The target is a thioredoxin-dependent peroxiredoxin from Gammaproteobacteria.

Target sequence: MLTINQSAPNFSLYDAHDILHKLDDYKGHWLVIYFYPKDNTPGCTKEACALRDNSAKFEDLNTRIIGISTDNSKSHLNFSQNQNLNFTLLADPKGEVSKAYEALFKLGPVKFSKRHSFIIDPTGKIAKIYRSVSPSTHSQELIDDLQQLQAEFNRQ

Starting minibinder sequence: MSEKKRRLVRRYQREIIELLRELGYSEEDVEELYEFMEELIEEYVEEDVLEIFEIILEELKKERRKRQ

The predicted pose of the binder on its target:
Amino acid sequence: MLTINQSAPNFSLYDAHDILHKLDDYKGHWLVIYFYPKDNTPGCTKEACALRDNSAKFEDLNTRIIGISTDNSKSHLNFSQNQNLNFTLLADPKGEVSKAYEALFKLGPVKFSKRHSFIIDPTGKIAKIYRSVSPSTHSQELIDDLQQLQAEFNRQ
Amino acid sequence: MSEKKRRLVRRYQREIIELLRELGYSEEDVEELYEFMEELIEEYVEEDVLEIFEIILEELKKERRKRQ
């Protein structure tokens, strides 16, 4: 069971351009990982577009965003291009990273990443876990929480 | 969710459960997928729910064809 202040599970996944990303590449920055079931669905599109539209606020907060689903890199490229996304989508086609983050549903041939999100601090530790995400409000929720978490982090 | 789409969602749900049992999945597995489907219905936009249920059904139908 994942807990706050635990080291985040590692990942090593390819983005839409077949470039490899690892958790360690993001240390020194705050990181939002959002897991989602399927590229190009209306709810996933709404959430992705809201994150894109708020990119300047995430930059001001020293925050990188990655989206993870079990779709492949070609699907991610299409999704990113269709919606003009400005953040990284990573492919988890076997669901291994989604499982490590407790965000996988799998039964026989059925495999989806659940709509869970995580905030990871600059040292690679879990700062916040979201297991119930509303696409329409989550981007603002993340911004508000990042501001509070960063204030707390900087006092220590 | 509209009444028409709610009926379609519930029809897919029933077909999925029936197919799981036909394929020999345990009642624990059936309950697990049922709970996941209920979470989707409660928390997702109805068009996402319909598309995800269609994908689930098609994956299970592929499994049935392989066993034949």
């Amino acid at each position: 069971m994942l807990t706050i202040n635990q080291s985040a599970p590692n990942f090593s996944l390819y983005d839409a351009h077949d470039i490899l990303h690892k958790l360690d590449d993001y240390k020194g920055h705050w990181l939002v990982i959002y897991f989602y079931p399927k590229d190009n669905t209306p709810g996933c599109t709404k959430e992705a577009c809201a994150l894109r539209d708020n990119s300047a606020k995430f930059e001001d907060l020293n925050t990188r965003i990655i989206g993870i689903s079990t779709d492949n890199s070609k699907s991610h490229l299409n999704f990113s291009q269709n919606q003009n996304l400005n953040f990284t989508l990573l492919a988890d086609p076997k669901g291994e990273v989604s499982k490590a983050y407790e965000a996988l549903f799998k039964l026989g041939p059925v495999k989806f990443s659940k709509r869970h999100s995580f905030i990871i601090d600059p040292t690679g530790k879990i700062a916040k876990i979201y297991r119930s995400v509303s696409p329409s409000t989550h981007s603002q929720e993340l911004i508000d929480d990042l501001q509070q978490l960063q204030a707390e982090f900087n006092r220590q | 969710m509209s009444e028409k789409k709610r009926r379609l969602v519930r029809r897919y749900q029933r077909e999925i459960i029936e197919l799981l049992r036909e394929l020999g999945y345990s009642e624990e597995d059936v309950e697990e997928l049922y709970e996941f489907m209920e979470e989707l219905i409660e928390e997702y936009v109805e068009e996402d729910v319909l598309e995800i249920f269609e994908i689930i059904l098609e994956e299970l139908k592929k499994e049935r064809r392989k066993r034949q």

All structures and outcomes here are model predictions, with no experimental testing behind them.

## Positions 36 and 59

Q: What happens with F to I at position 36 and E to F at position 59 of the binder?

A: The mutant comes out far behind in the prediction, so the parent sequence stays. Originally, F36 lies against target F105, F112 and K114, and E59 against target P109. The mutant cannot be placed reliably on the target, leaving no contacts to show which mutation is responsible.

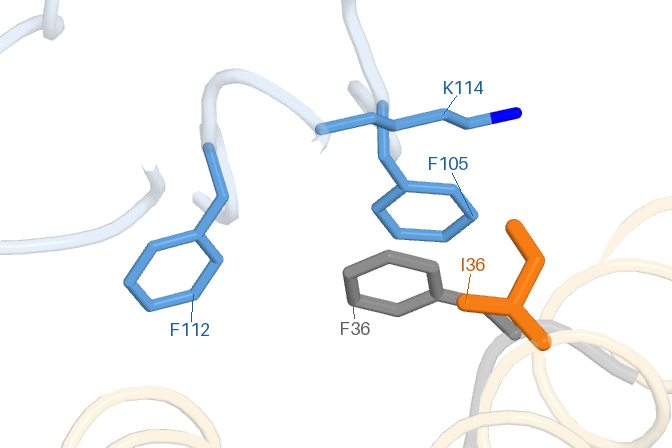
F to I at position 36, overlaid on the parent pose near F105, F112 and K114, with the old side chain gray, the new one orange and target residues blue. These views use one predicted model apiece and draw its polar contacts as dashes; some don't hold up in repeat predictions, and the text doesn't count them.

## Positions 48 and 59

Q: How about D to M at position 48 with E to I at position 59?

A: This is expected to hurt, and is dropped. D48 forms a salt bridge with target R115 and a hydrogen bond to the target's G43 backbone. Methionine touches target T41 through C44 but makes neither bond, a plausible cost. I59 adds contact with target V110, while binder I55 loses target F112.

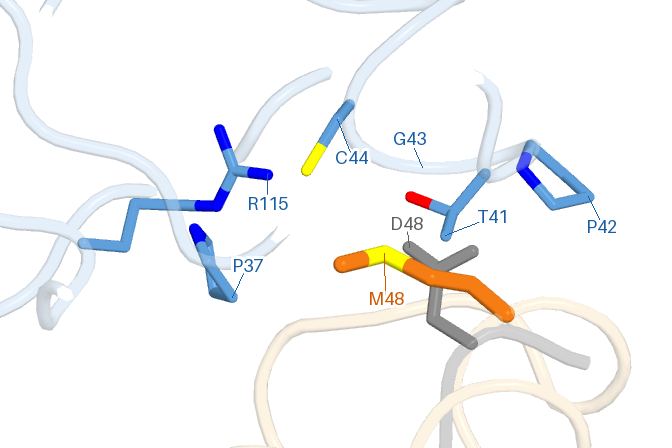
D to M at position 48, with target T41, P42, G43, C44 and R115.

## Positions 36 and 47

Q: What do F to D at position 36 and E to D at position 47 do?

A: The prediction is about level, and the parent sequence remains. D36 only grazes target F105 and L107, and the shorter D47 loses target P42. The binder shifts, with its M37 reaching target L107 and its Y25 reaching target P109, which may offset the missing ring.

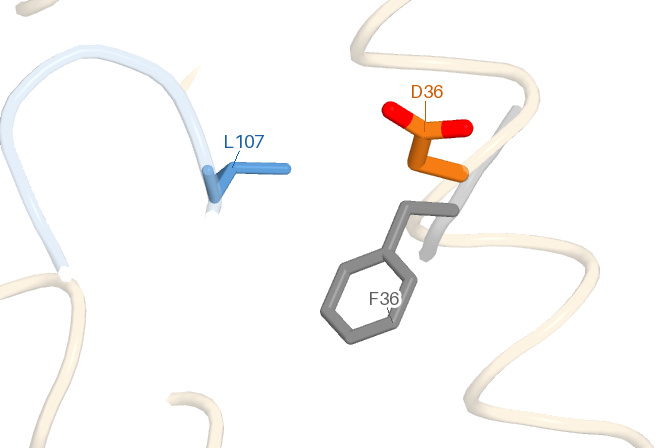
F to D at position 36 near target L107, with the parent overlaid on the new pose.

## Positions 33 and 48

Q: How does L to A at position 33 fare with D to Q at position 48?

A: It comes out behind in the prediction and is set aside. Alanine keeps target L107 but loses target F105. The binder moves, and neutral Q48 trades its bonds to target R115 and G43 for one to the target's V133 backbone. Lost charge pairing is again a possible cause.

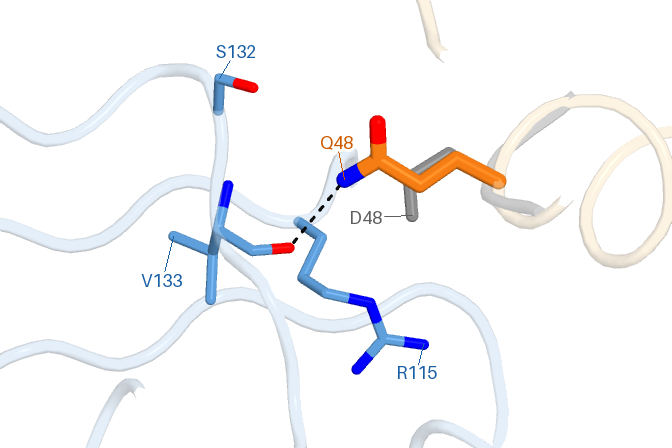
D to Q at position 48 near target R115, S132 and V133, with the parent overlaid on the new pose.

## Positions 20 and 44

Q: What follows from L to F at position 20 and Y to W at position 44?

A: Little change is expected, so neither is kept. F20 rests on target L107 as leucine does. W44 retains target P37 but loses tyrosine's contact with target R115, including a backbone hydrogen bond. Gains and losses elsewhere may cancel.

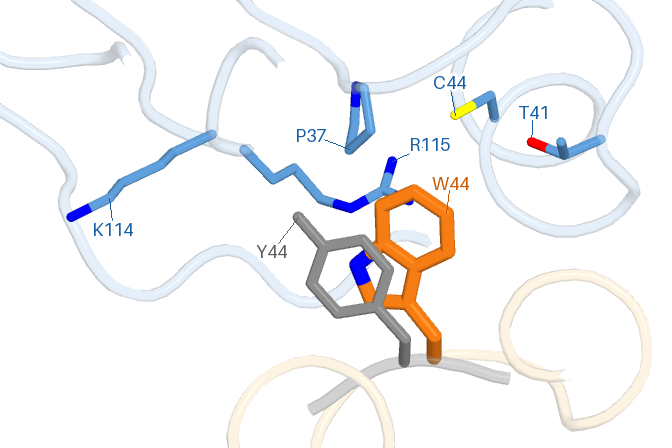
Y to W at position 44, with target P37, K114 and R115.

## Positions 48 and 56

Q: What if D to Q at position 48 accompanies I to M at position 56?

A: The pair is expected to hurt, leaving the parent sequence in place. M56 covers target V110 and F112, just as isoleucine does. Q48 stays beside target T41 and P42 without bonding to target G43 or R115. Every mutant lacking D48 has fallen behind, suggesting that an acid suits this site.

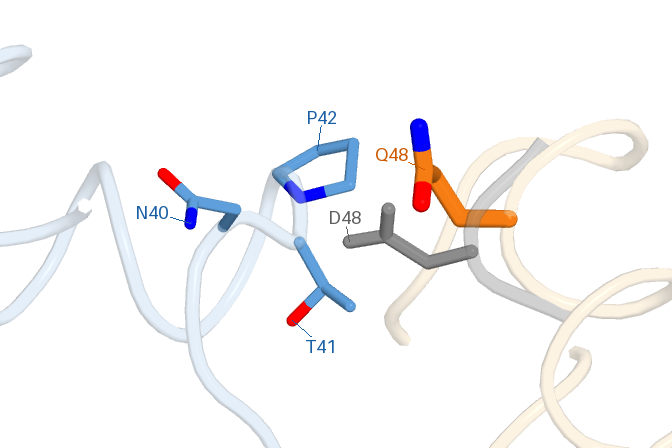
D to Q at position 48 near target N40, T41 and P42, with the parent overlaid on the new pose.

## Positions 32 and 47

Q: Do E to D at position 32 and E to A at position 47 matter?

A: The prediction hardly moves, and the parent sequence stands. Either acid at 32 only brushes target F105. Alanine at 47 still touches target P42, so that contact apparently needs no charge.

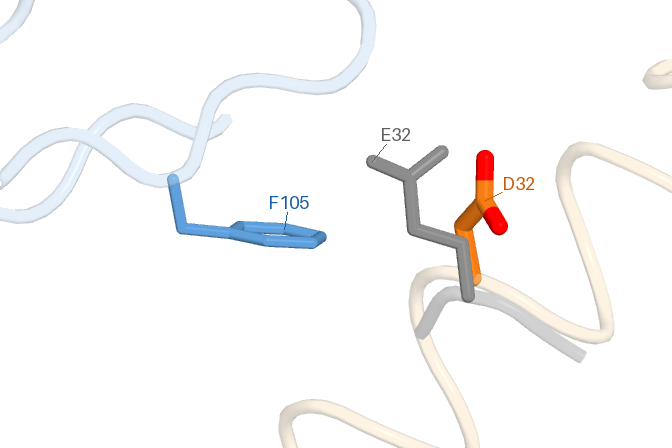
E to D at position 32, with target F105.

## Positions 32 and 56

Q: What comes of E to I at position 32 with I to M at position 56?

A: This mutant comes out ahead in the prediction and becomes the parent sequence. I32 settles against target F105, which glutamate only skims, and a nonpolar side chain probably suits that ring better. M56 keeps target V110 and F112, while binder Y25 loses target L107. The new contact points to I32, though its effect is not isolated.

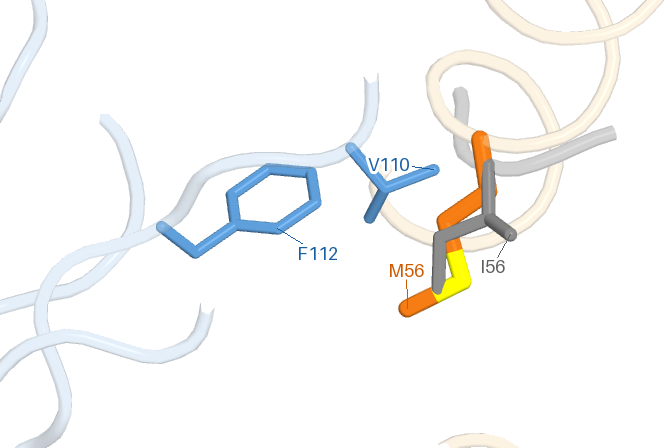
I to M at position 56, with target V110 and F112.

## Positions 20 and 59

Q: What is the effect of L to Y at position 20 and E to Q at position 59?

A: Together they are expected to hurt, and the mutant is dropped. Y20 adds a hydrogen bond to the target's L107 backbone. Q59 leaves target P109 for V110 and bonds to the target's K111 backbone. Binder I32, L33 and Y44 lose target F105, L107 and P37 respectively, but the contacts do not clearly explain the setback.

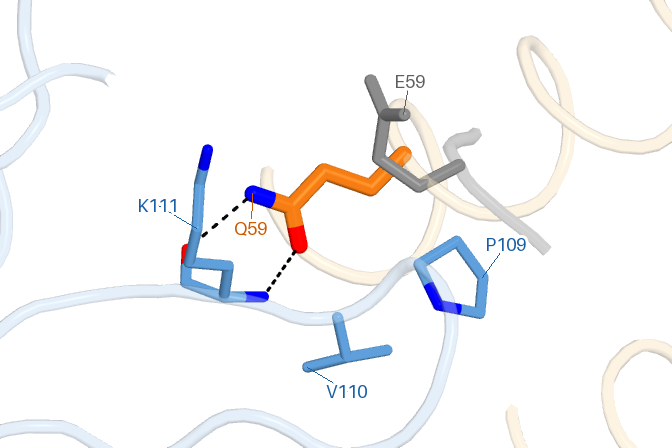
E to Q at position 59, with target P109, V110 and K111.

## Positions 20 and 29

Q: And L to Y at position 20 with D to T at position 29?

A: This combination is expected to help, and both carry forward. Y20 bonds to the target's L107 backbone and touches target L107 and V110. T29 keeps aspartate's contact with target L107 without bringing a charge to that nonpolar side chain. The binder shifts, and its E51 gains a hydrogen bond to target T41. Since Y20 also appears in the previous mutant, its value seems to depend on its partner.

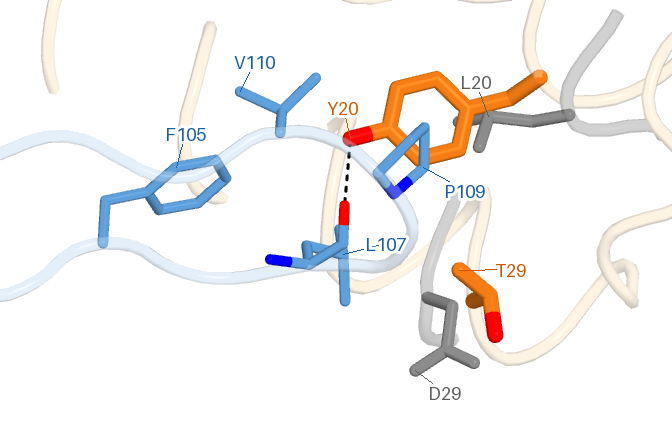
L to Y at position 20 and D to T at position 29, with target F105, L107, P109 and V110.

## Positions 51 and 58

Q: What about E to K at position 51 and E to K at position 58?

A: The prediction puts this mutant far behind, and it is discarded. E51 bonds to target T41 and the G43 backbone, and forms a salt bridge with target R115. K51 merely touches target T41, and its positive charge probably suits the arginine's neighbourhood poorly. Position 58 loses only a faint contact with target K38, making 51 the likelier cause.

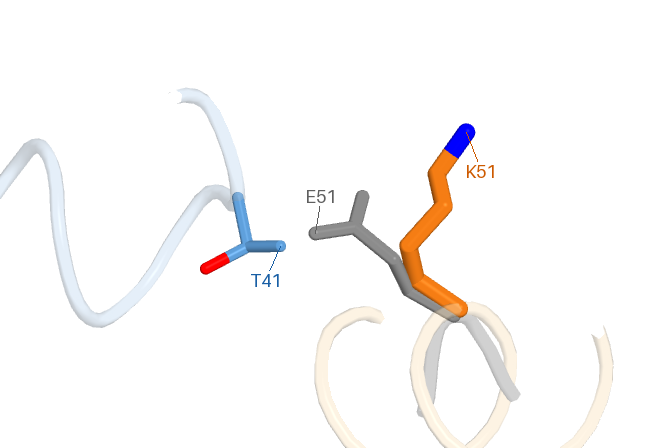
E to K at position 51 near target T41, with the parent overlaid on the new pose.

## Positions 49 and 59

Q: How do V to T at position 49 and E to Q at position 59 fare?

A: They come out ahead in the prediction and join the parent sequence. Neither residue at 49 holds a contact with the target. Q59 keeps target V110 and adds a hydrogen bond to the target's K111 backbone, something an amide can donate and a carboxylate cannot. That bond also forms in an earlier mutant that falls behind, so any benefit seems to depend on context.

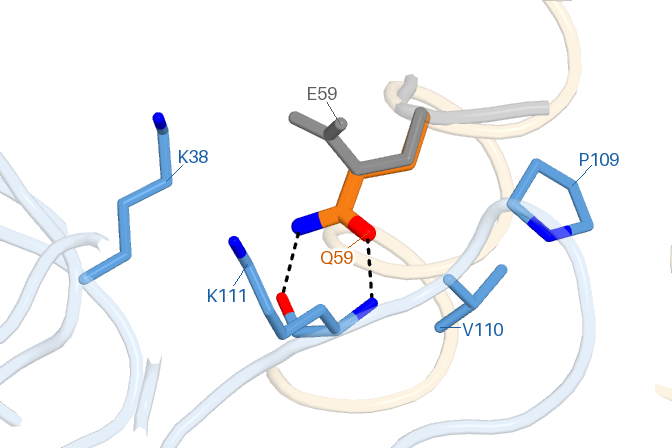
E to Q at position 59, with target K38, P109, V110 and K111.

## Positions 45 and 56

Q: What happens with V to L at position 45 and M to Y at position 56?

A: These are expected to hurt badly, and neither is kept. L45 gains only a glancing contact with target S134. Y56 meets target F105, V110 and F112, as methionine does. A rigid ring with a hydroxyl may fit this nonpolar patch poorly, but the contacts themselves offer no explanation.

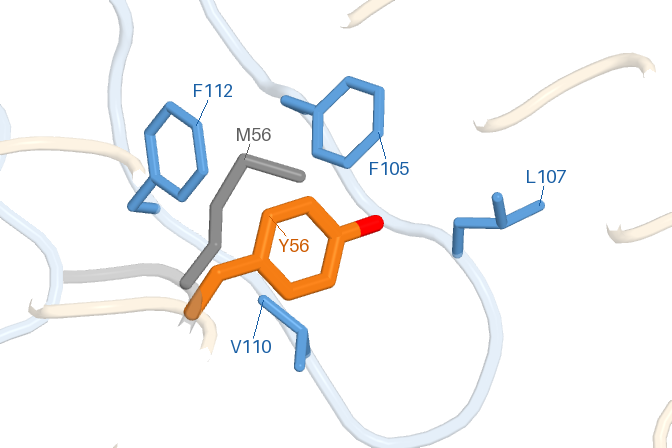
M to Y at position 56, with target F105, L107, V110 and F112.

## Positions 36 and 58

Q: What do F to D at position 36 and E to D at position 58 change?

A: The mutant is roughly even in the prediction, so the parent sequence stays. D36 keeps target F105 but loses target F112, and D58 slips away from target K38. With aspartate tolerated at 36 again, the ring there looks dispensable.

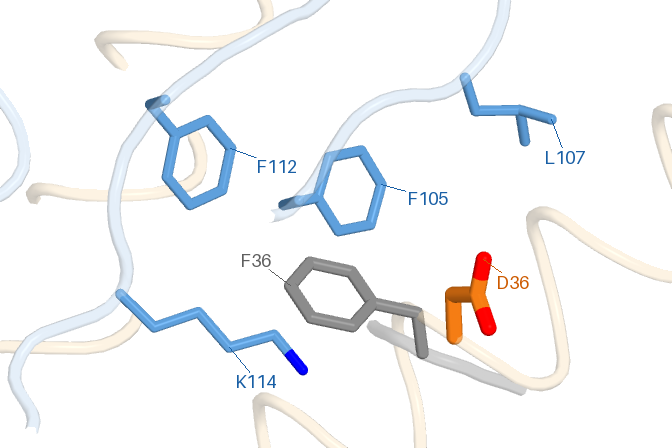
F to D at position 36, with target F105, L107, F112 and K114.

## Positions 33 and 59

Q: How about L to M at position 33 with Q to Y at position 59?

A: The mutant falls far behind in the prediction and is dropped. In the parent sequence, L33 touches target L107 and Q59 bonds to the target's K111 backbone. No dependable binding pose emerges, as with phenylalanine at 59. An aromatic ring may fit badly there, although both mutants carry a second mutation.

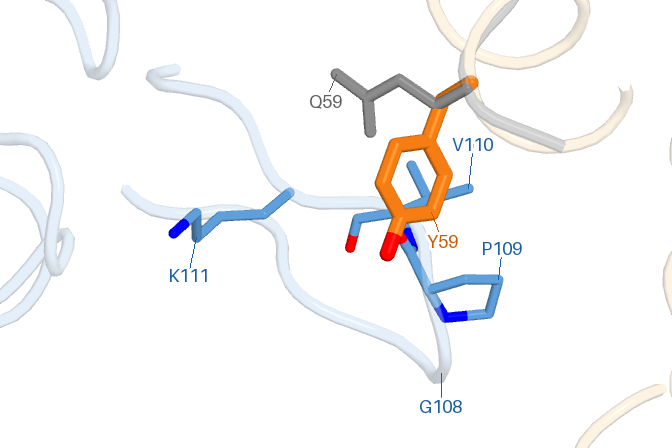
Q to Y at position 59, overlaid on the parent pose near target G108, P109, V110 and K111.

## Positions 45 and 58

Q: What follows from V to P at position 45 and E to Q at position 58?

A: No real difference is expected, and the parent sequence is retained. Neither valine nor proline at 45 engages the target steadily, and Q58 brushes target K38 as glutamate does. Binder I55 loses target P37 at no evident cost.

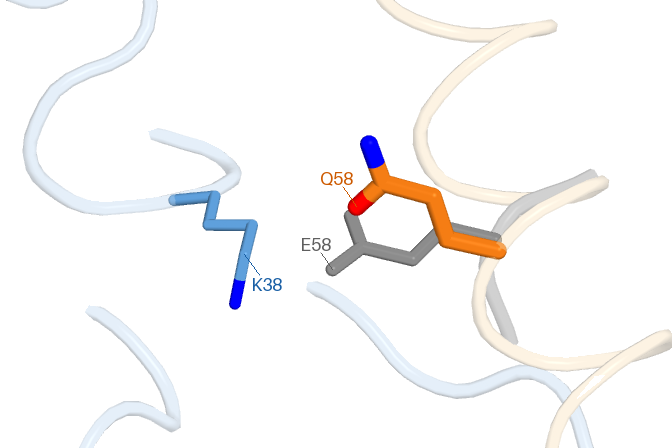
E to Q at position 58, with target K38.

## Positions 9 and 33

Q: What is the effect of V to L at position 9 and L to G at position 33?

A: The pair is expected to help and gives the new parent sequence. Position 9 stays off the target, G33 keeps only a trace of leucine's contact with target L107, and binder Y20 loses target V110. Elsewhere, binder E47 gains target K46 and P135, and binder D48 gains contact with target R115. The benefit may be indirect, since neither mutated residue adds a contact.

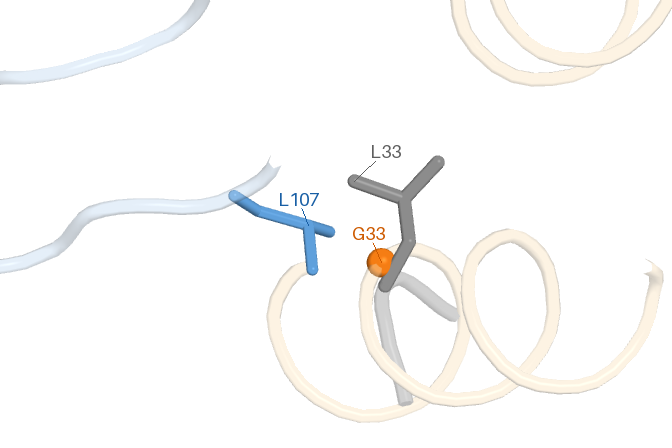
L to G at position 33, with target L107.

## Positions 29 and 58

Q: What about T to V at position 29 and E to V at position 58?

A: The prediction is essentially unchanged, so neither carries forward. V29 touches target L107 like the similarly shaped threonine, suggesting the hydroxyl matters little. V58 loses the faint contact with target K38.

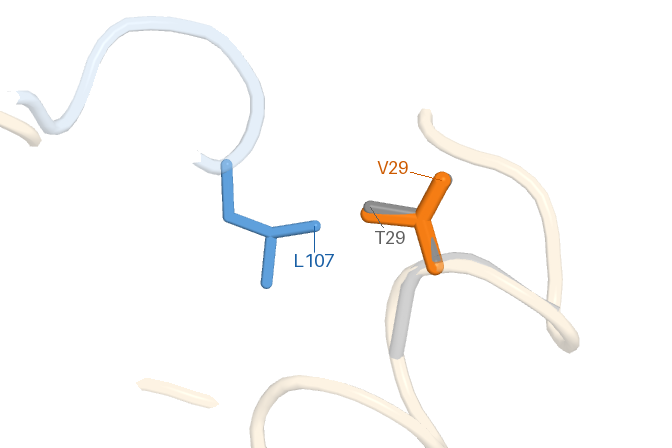
T to V at position 29, with target L107.

## The overall best design

The best design is the mutant that adds L9 and G33, also carrying Y20, T29, I32, T49, M56 and Q59. It comes out far ahead of the start in the prediction, with a confidently modelled interface.

Final sequence: MSEKKRRLLRRYQREIIELYRELGYSEETVEIGYEFMEELIEEYVEEDTLEIFEIMLEQLKKERRKRQ

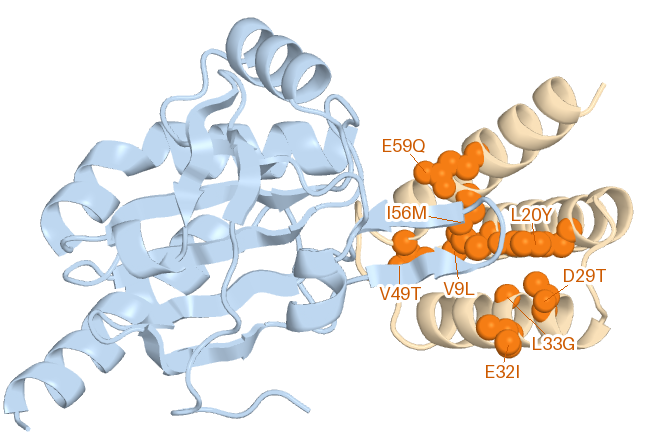
The whole final complex, with the target pale blue, the binder pale orange and side chains that differ from the start as orange spheres.

## What this target wants

The predictions favor acids facing target R115. Binder D48 and E51 both form salt bridges with it, and E51 also bonds to target T41 and the backbone of G43 and C44. Binder E47 pairs with target K46, although alanine is tolerated at 47 in an earlier design.

They also favor mostly nonpolar cover for the target's F105 to F112 stretch. Binder Y20, T29 and I32 surround target L107, while binder Y25, L60 and E63 meet target P109. Flexible M56 lies against target F105 and V110, and binder I52 and I55 cover target P37. In the final context, Y20 and Q59 supply hydrogen bonds to the target backbone at L107 and K111.

Positions 36 and 58 appear more forgiving. The predictions argue against removing the acid at 48, reversing the charge at 51, or placing aromatic rings at 56 or 59, though each of these lessons is inferred from paired mutations.